Shaping a nanobody against a BON domain protein

A tyrosine flanked by arginines stands out from a helix of our target, a BON domain-containing protein from an Acidobacteriota bacterium. That helix, a strand and several loops form most of the site, and the binder is a nanobody. All structures and outcomes described here are computed, and none has been measured in an experiment.

Target sequence: MEAEILSDGRVVLQGEVVRPTTSDDAENRVRRIESVSGVVNEIKVLSLSPRDSELRIALYRAIYDWNSPLFRYAMRAMPPIHIIVENGRVTLKGAVATQLESQLASNAANHVSGIFEVRNELRVDN

Starting nanobody: QVQLQESGGGLVQAGGSLRLSCTYSGQNMEEHAFGWFRQAPGKERETVATINLVGDFTQYADAVKGRFTISRDNAKDTVYLEMNSLKPEDTAVYYCASNLPWLGSRDYWNWGQGTQVTVSS

Here is the predicted structure of the unmutated complex.
């Protein structure tokens, strides 16, 4: 989850969680900070349907394939390519080192059966 | 709601073996990565072993490499830590934890209560 402080002292919370209480707790913690004038909570609570679960596993296998250059990212404790699935639509978030890696991730995701759309929101950090 | 429960701890002689189990309660175990952690009195919690969600990549702390093996059996909703050639310095409370690596969270989200392992010389 991420927080952005606005010039008027409001804090914008963003990200994805799987439990509503995680979102509520984050908002409550920030609201208790004396200098915070308000909280704009934009955290999305994901629905964990069995179908979306199957797609996430298939996407993980496709993106972090053993034969892919991206597999080196899977060896990290916190893989940097985040796979957000909602109703067959995929958003790739996070950061990769090169534009080629970003394209490889998108290409892998587009080849998974049952995906209606792939939105690539990866940053390229040089 | 995800819940984790460790079992299999106990007292064992140095050089002996022990198998810890971590029972997962919840939906979609196959989407979770798992880890075993330990904490001895007066020390910080440390990583022992981790296994990714597909089970094709594991990592181990140097101190346990070659002696401990992490595995997962999604059909039984269980993660295991096989501990061989145990030493007194392996004495600790062992915790199972899980996370959702595809979500981008930096920390393990779900923790078990822990099980005591005591290795006598």
């Amino acid at each position: 989850m991420e927080a952005e402080i606005l010039s008027d002292g409001r804090v914008v919370l963003q990200g994805e969680v799987v439990r509503p209480t995680t979102s509520d707790d984050a908002e409550n913690r920030v609201r208790r900070i004396e200098s915070v004038s308000g909280v704009v909570n934009e955290i999305k609570v994901l629905s964990l349907s069995p179908r979306d679960s199957e797609l996430r596993i298939a996407l993980y296998r496709a993106i972090y394939d053993w034969n892919s250059p991206l597999f080196r990212y899977a060896m990290r404790a916190m893989p940097p390519i985040h796979i957000i699935v909602e109703n067959g639509r995929v958003t790739l978030k996070g950061a990769v080192a090169t534009q080629l890696e970003s394209q490889l991730a998108s290409n892998a995701a587009n080849h998974v059966s049952g995906i209606f759309e792939v939105r690539n929101e990866l940053r390229v950090d040089n | 709601q995800v819940q984790l429960q460790e079992s299999g701890g106990g007292l064992v002689q140095a050089g002996g073996s022990l198998r810890l189990s971590c029972t997962y309660s919840g939906q979609n175990m196959e989407e979770h990565a798992f880890g075993w952690f330990r904490q001895a009195p007066g020390k910080e919690r440390e990583t022992v072993a981790t296994i990714n969600l597909v089970g094709d990549f594991t990592q181990y702390a140097d101190a346990v490499k070659g002696r401990f093996t992490i595995s997962r059996d999604n059909a039984k909703d269980t993660v295991y830590l096989e501990m061989n050639s145990l030493k007194p310095e392996d004495t600790a409370v062992y915790y199972c934890a899980s996370n959702l690596p595809w979500l981008g969270s930096r920390d393990y989200w779900n923790w078990g209560q822990g099980t005591q392992v005591t290795v006598s010389s």

Residues are numbered sequentially along each chain, without an antibody numbering scheme. The tyrosine is target Tyr60, and it meets the binder's CDR2 loop. CDR1 lies against the same helix, while CDR3 reaches target Ile83 and the loops around Val18 and Met78. Each variant is built from the running best and compared with it, beginning with the starting design.

We begin with N52Q in CDR2, where binder Asn52 only grazes target Tyr60. Predicted binding is reduced. The variant cannot be placed reliably on the target, so its contacts are unknown. Glutamine keeps the amide and adds a methylene, which suggests that the position of the amide matters.

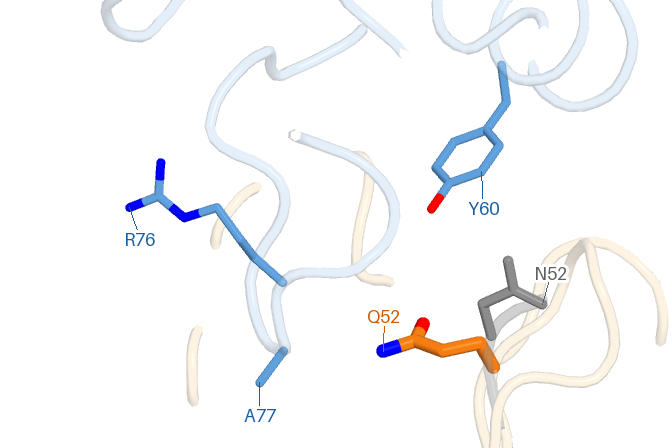
N52Q is shown with the old side chain in gray, the new one in orange, and target Tyr60, Arg76 and Ala77 in blue. The close-ups each come from a single predicted structure, whose polar contacts are dashed; the text follows the consensus of the predictions, so the two can differ.

L103N changes a CDR3 leucine that rests against target Glu16. Predicted affinity falls sharply, and no dependable binding geometry emerges. Asparagine is close to leucine in size but polar, so the likely cost is the loss of a hydrophobic surface against the target loop.

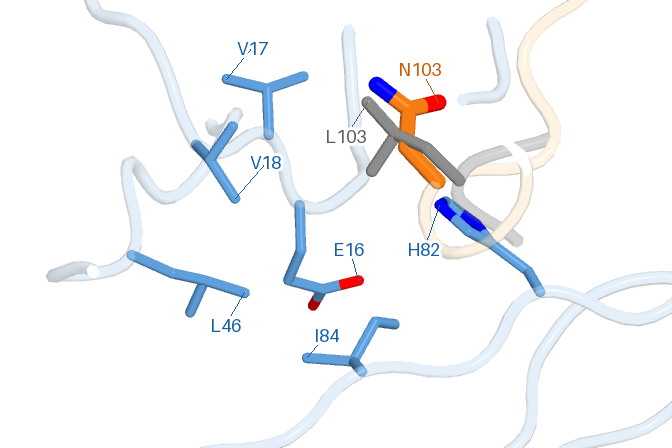
L103N is shown with target Glu16, Val17, Val18, Leu46, His82 and Ile84.

In L53R, arginine replaces a CDR2 leucine that lies against target Tyr60. The modelled interface deteriorates greatly. There is no trustworthy pose to inspect, but a long, positive side chain is plausibly a poor substitute for leucine so near target Arg56 and Arg61.

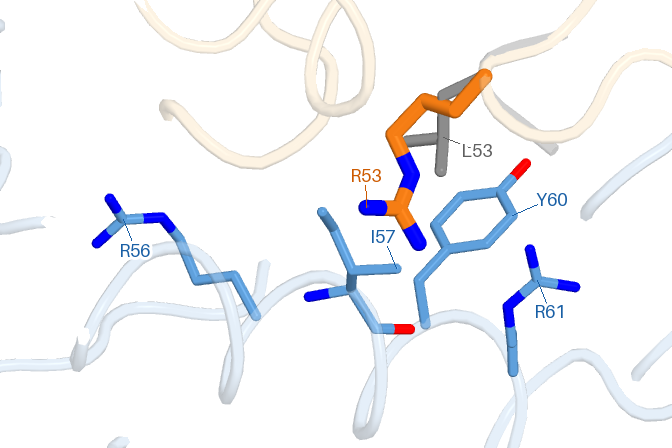
L53R is laid onto the earlier design's pose, with target Arg56, Ile57, Tyr60 and Arg61.

N52S shortens the binder asparagine at the edge of target Tyr60. This mutation is predicted to diminish binding, and the variant's placement is uncertain. Since a longer and a shorter polar residue both lose ground, asparagine may have a particular role in shaping CDR2.

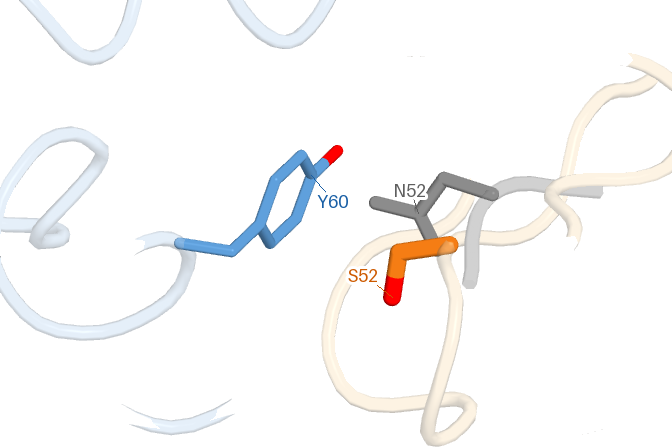
N52S is shown beside target Tyr60.

Next comes S105L, at a CDR3 serine in faint contact with target Met78. Predicted affinity falls. The new contacts cannot be read with confidence, though a small polar residue may suit this part of the loop better than a bulky hydrophobic one.

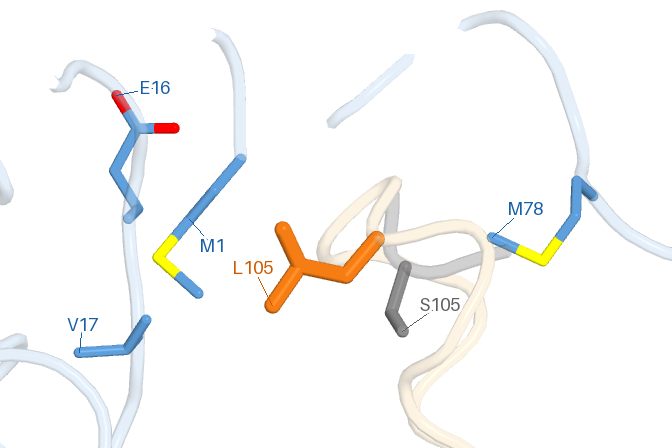
S105L is shown with target Met1, Glu16, Val17 and Met78.

N28K alters a CDR1 asparagine that brushes target Leu48 and Ser53. Predicted binding is reduced, and the complex has no well-defined arrangement. One possible reason is that lysine brings positive charge toward a site already rich in arginine.

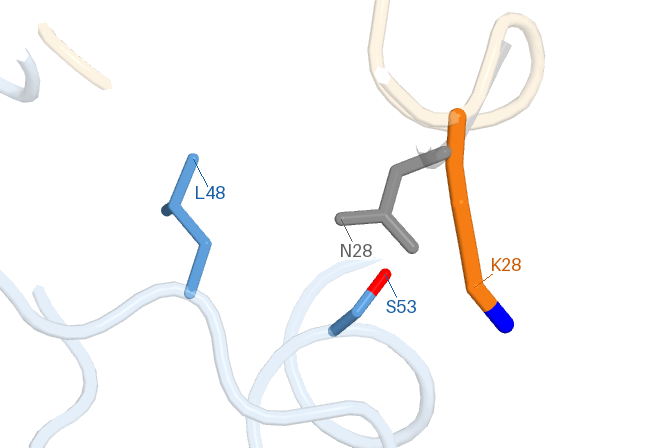
N28K is shown with target Leu48 and Ser53.

W102F exchanges one aromatic residue for another in CDR3. Binder Trp102 lies against target Arg56 and Ile83, and its backbone hydrogen-bonds to that of Ile83. The mutation is predicted to diminish binding severely, leaving no reliable pose. Phenylalanine could in principle make the same backbone bond, so the loss probably reflects the larger indole ring and its fit against the target.

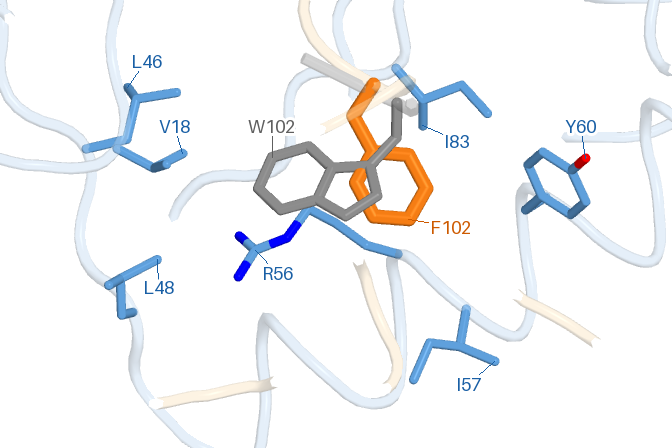
W102F is shown among target residues including Leu48, Arg56, Tyr60 and Ile83.

R106E reverses the charge of a CDR3 arginine that leans on target Met78. Predicted binding is improved, and this variant becomes the running best. Glu106 makes only light contact with Met78, while binder Asn28 gains a hydrogen bond to the backbone of target Leu48. With less local packing than before, the benefit may be electrostatic, since an acid suits an arginine-rich surface.

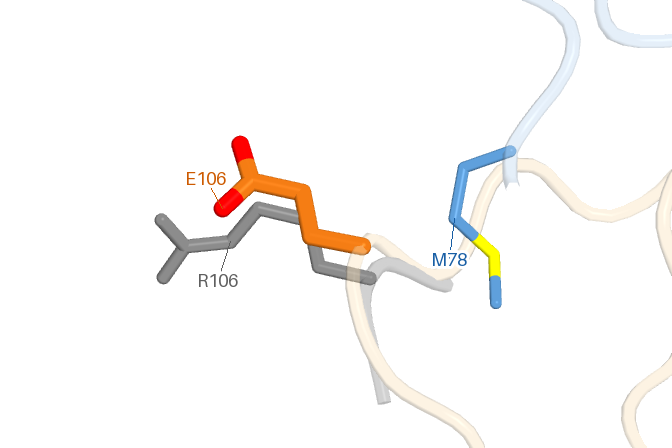
R106E is shown beside target Met78.

With Glu106 in place, F57N replaces a CDR2 phenylalanine that sits against target Phe71 and Met75. The modelled interface deteriorates. Asn57 merely skims target Phe71, Ala74 and Met75, although binder Gln59 now meets Met75. A small amide probably covers this hydrophobic patch too poorly.

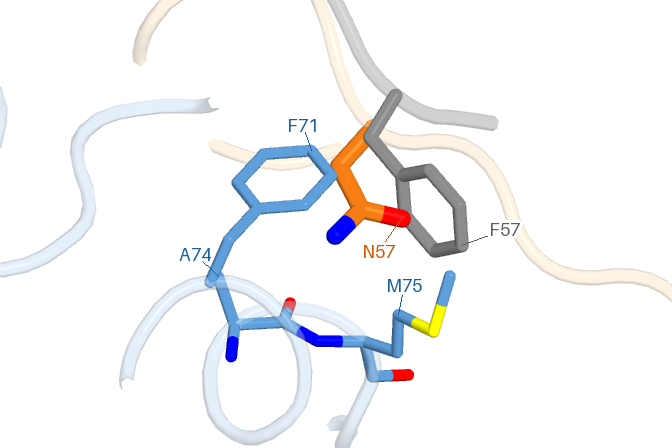
F57N is shown with target Phe71, Ala74 and Met75.

Y108E changes a CDR3 tyrosine that has only marginal contact with target Ala77. Predicted affinity rises, and the mutation joins R106E in the running best. Glu108 engages a different patch, settling against target Val17, Val18, Arg19 and Thr22. It forms hydrogen bonds to the backbone of Val18 and Arg19, another to Thr22, and a salt bridge with Arg19.

Elsewhere, binder Glu106 closes onto target Met78 and the backbone of binder Asp107 bonds to target Arg19, while binder Asn28 loses its bond to target Leu48. The gain likely comes from the match between a carboxylate and a site that offers backbone NH groups, a hydroxyl and a positive charge together.

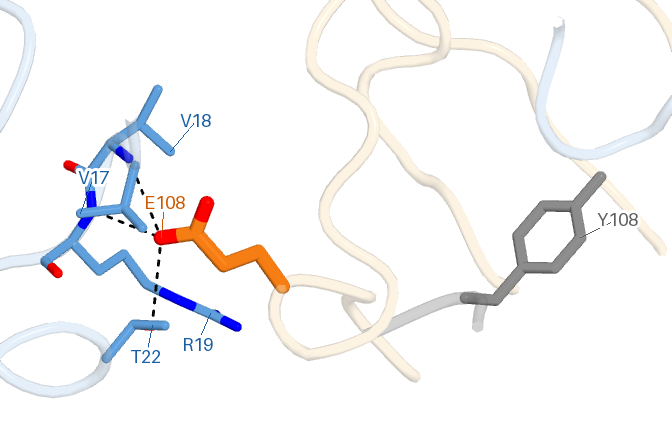
Y108E is shown with the old binder laid onto the new pose, beside target Val17, Val18, Arg19 and Thr22.

S105L is now made in this background, where binder Ser105 lightly contacts target Thr22 and Met78. Predicted binding is greatly reduced. Leu105 presses against target Val17, and binder Glu108 loses its own contact with that residue. Leucine may crowd the glutamate, but it also lost ground before Glu108 was present, so a general lack of room in this loop better fits both results.

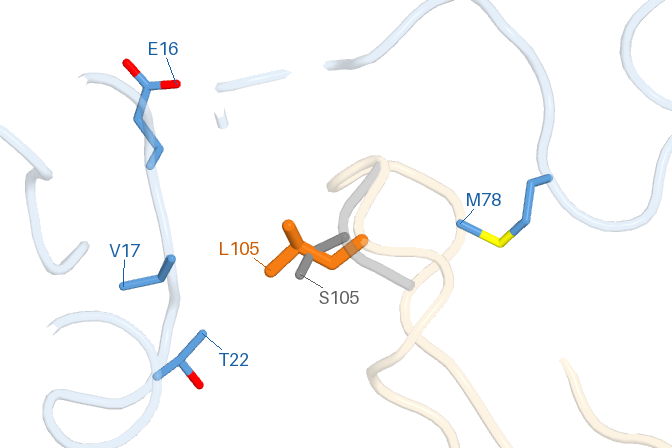
S105L is shown with target Glu16, Val17, Thr22 and Met78.

L53V trims the binder leucine that contacts target Tyr60. Predicted affinity falls steeply. Val53 still lies against Tyr60, so the contacts alone do not explain the result. Taken with L53R, it suggests that the position needs the reach and shape of leucine as well as its hydrophobicity.

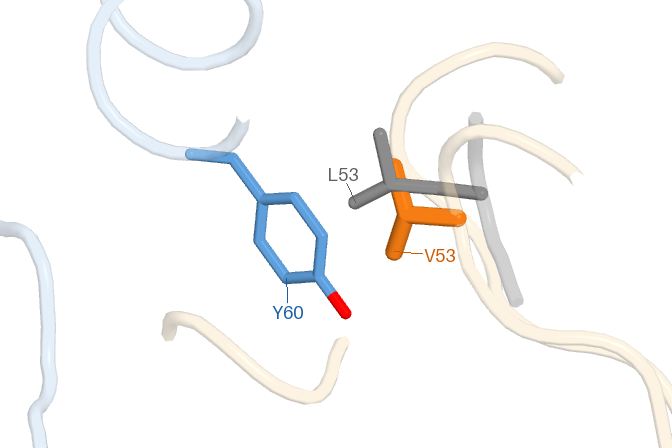
L53V is shown beside target Tyr60.

A33N enlarges a CDR1 alanine that has no consistent contact with the target. The mutation is predicted to boost binding and is carried forward with the two glutamates. Asn33 just reaches target Tyr60, which is too little to account for the gain. It may help to support the neighbouring binder loops.

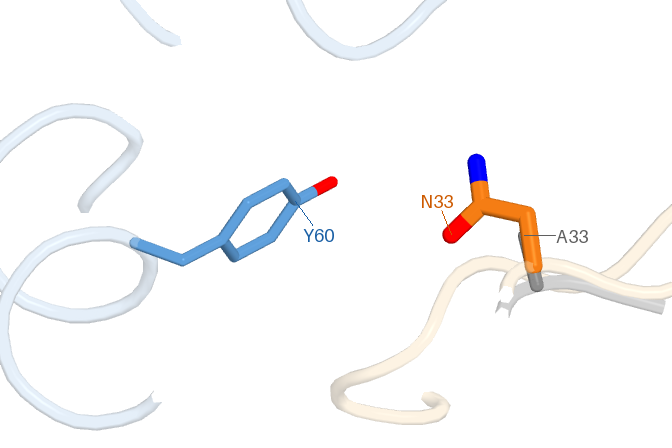
A33N is shown beside target Tyr60.

N99V removes a CDR3 amide that hydrogen-bonds to the backbone of target Ala77. Predicted binding is essentially unchanged, and the running best keeps Asn99. Val99 nestles against target Ala77 and Met78, binder Asn33 takes up a bond to the Ala77 backbone, and binder Trp109 also meets Ala77. However, target Arg19 loses its bond to binder Asp107 and its salt bridge with binder Glu108. The gains and losses appear to cancel.

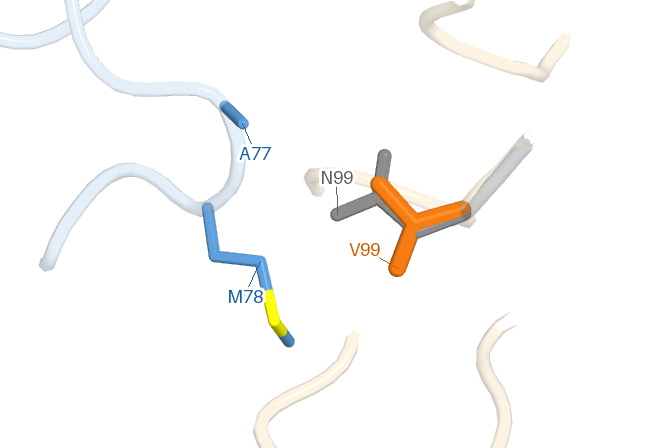
N99V is shown with target Ala77 and Met78.

F57V puts a small branched side chain in place of the binder ring that covers target Phe71 and Met75. Predicted affinity holds about level, so Phe57 stays. Val57 fits against target Phe71, Ala74 and Met75. Binder Asn52 gains a hydrogen bond to target Tyr60, and binder Gln59 both contacts target Met75 and bonds to its backbone. Set beside F57N, this suggests that nonpolar character matters more here than an aromatic ring.

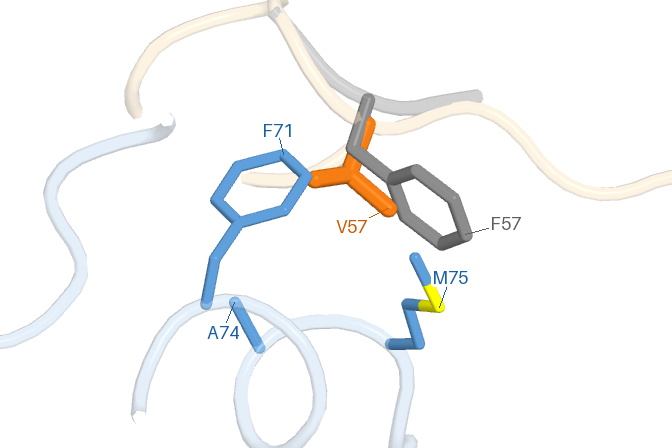
F57V is shown with target Phe71, Ala74 and Met75.

N52K introduces lysine where binder Asn52 grazes target Tyr60. The modelled interface deteriorates. Lys52 reaches target Met75 and bonds to the backbone of target Arg76, while binder Val54 trades target Arg61 for Phe71. Binder Asn99 loses its bond to target Ala77, and binder Glu108 its salt bridge with target Arg19. The new contacts seem to come at the expense of the wider fit, consistent with a shaping role for asparagine that glutamine and serine also fail to fill.

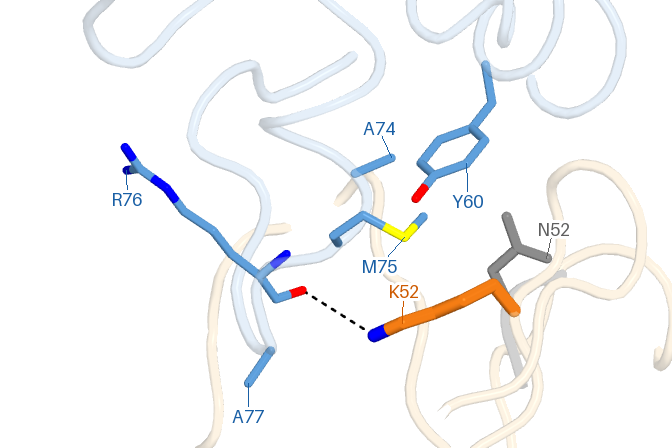
N52K is shown with target Tyr60, Ala74, Met75, Arg76 and Ala77.

The best design overall carries A33N, R106E and Y108E. Its predicted binding is greatly improved over the start, and its interface is modelled with confidence.

Final nanobody: QVQLQESGGGLVQAGGSLRLSCTYSGQNMEEHNFGWFRQAPGKERETVATINLVGDFTQYADAVKGRFTISRDNAKDTVYLEMNSLKPEDTAVYYCASNLPWLGSEDEWNWGQGTQVTVSS

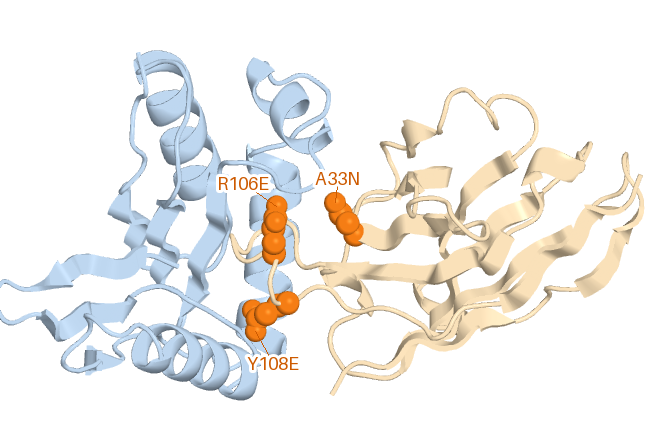
The whole final complex is shown with the target in pale blue, the binder in pale orange, and the side chains changed by A33N, R106E and Y108E as orange spheres.

For this target, the predictions favor closely fitted hydrophobic contacts bordered by acidic residues. They call for tryptophan at binder position 102 against target Leu48, Arg56 and Ile83, leucine at 103 along target Glu16 to Val18, and leucine at 53 on target Tyr60. Binder position 57 is more tolerant, with either phenylalanine or valine covering target Phe71 and Met75.

Among polar residues, the predictions favor glutamate at binder position 108, where it meets target Arg19, Thr22 and the adjoining backbone, and glutamate over arginine at 106. Binder Glu31 pairs with target Arg56 in both the starting and final models, though no variant tests it. Asparagine is preferred at binder positions 33 and 52, while 99 accepts asparagine or valine. The changes to avoid, as modelled, are positive side chains at binder positions 28, 52 and 53, a bulky leucine at 105, small amides at 57 and 103, and even conservative trimming at 53 or 102.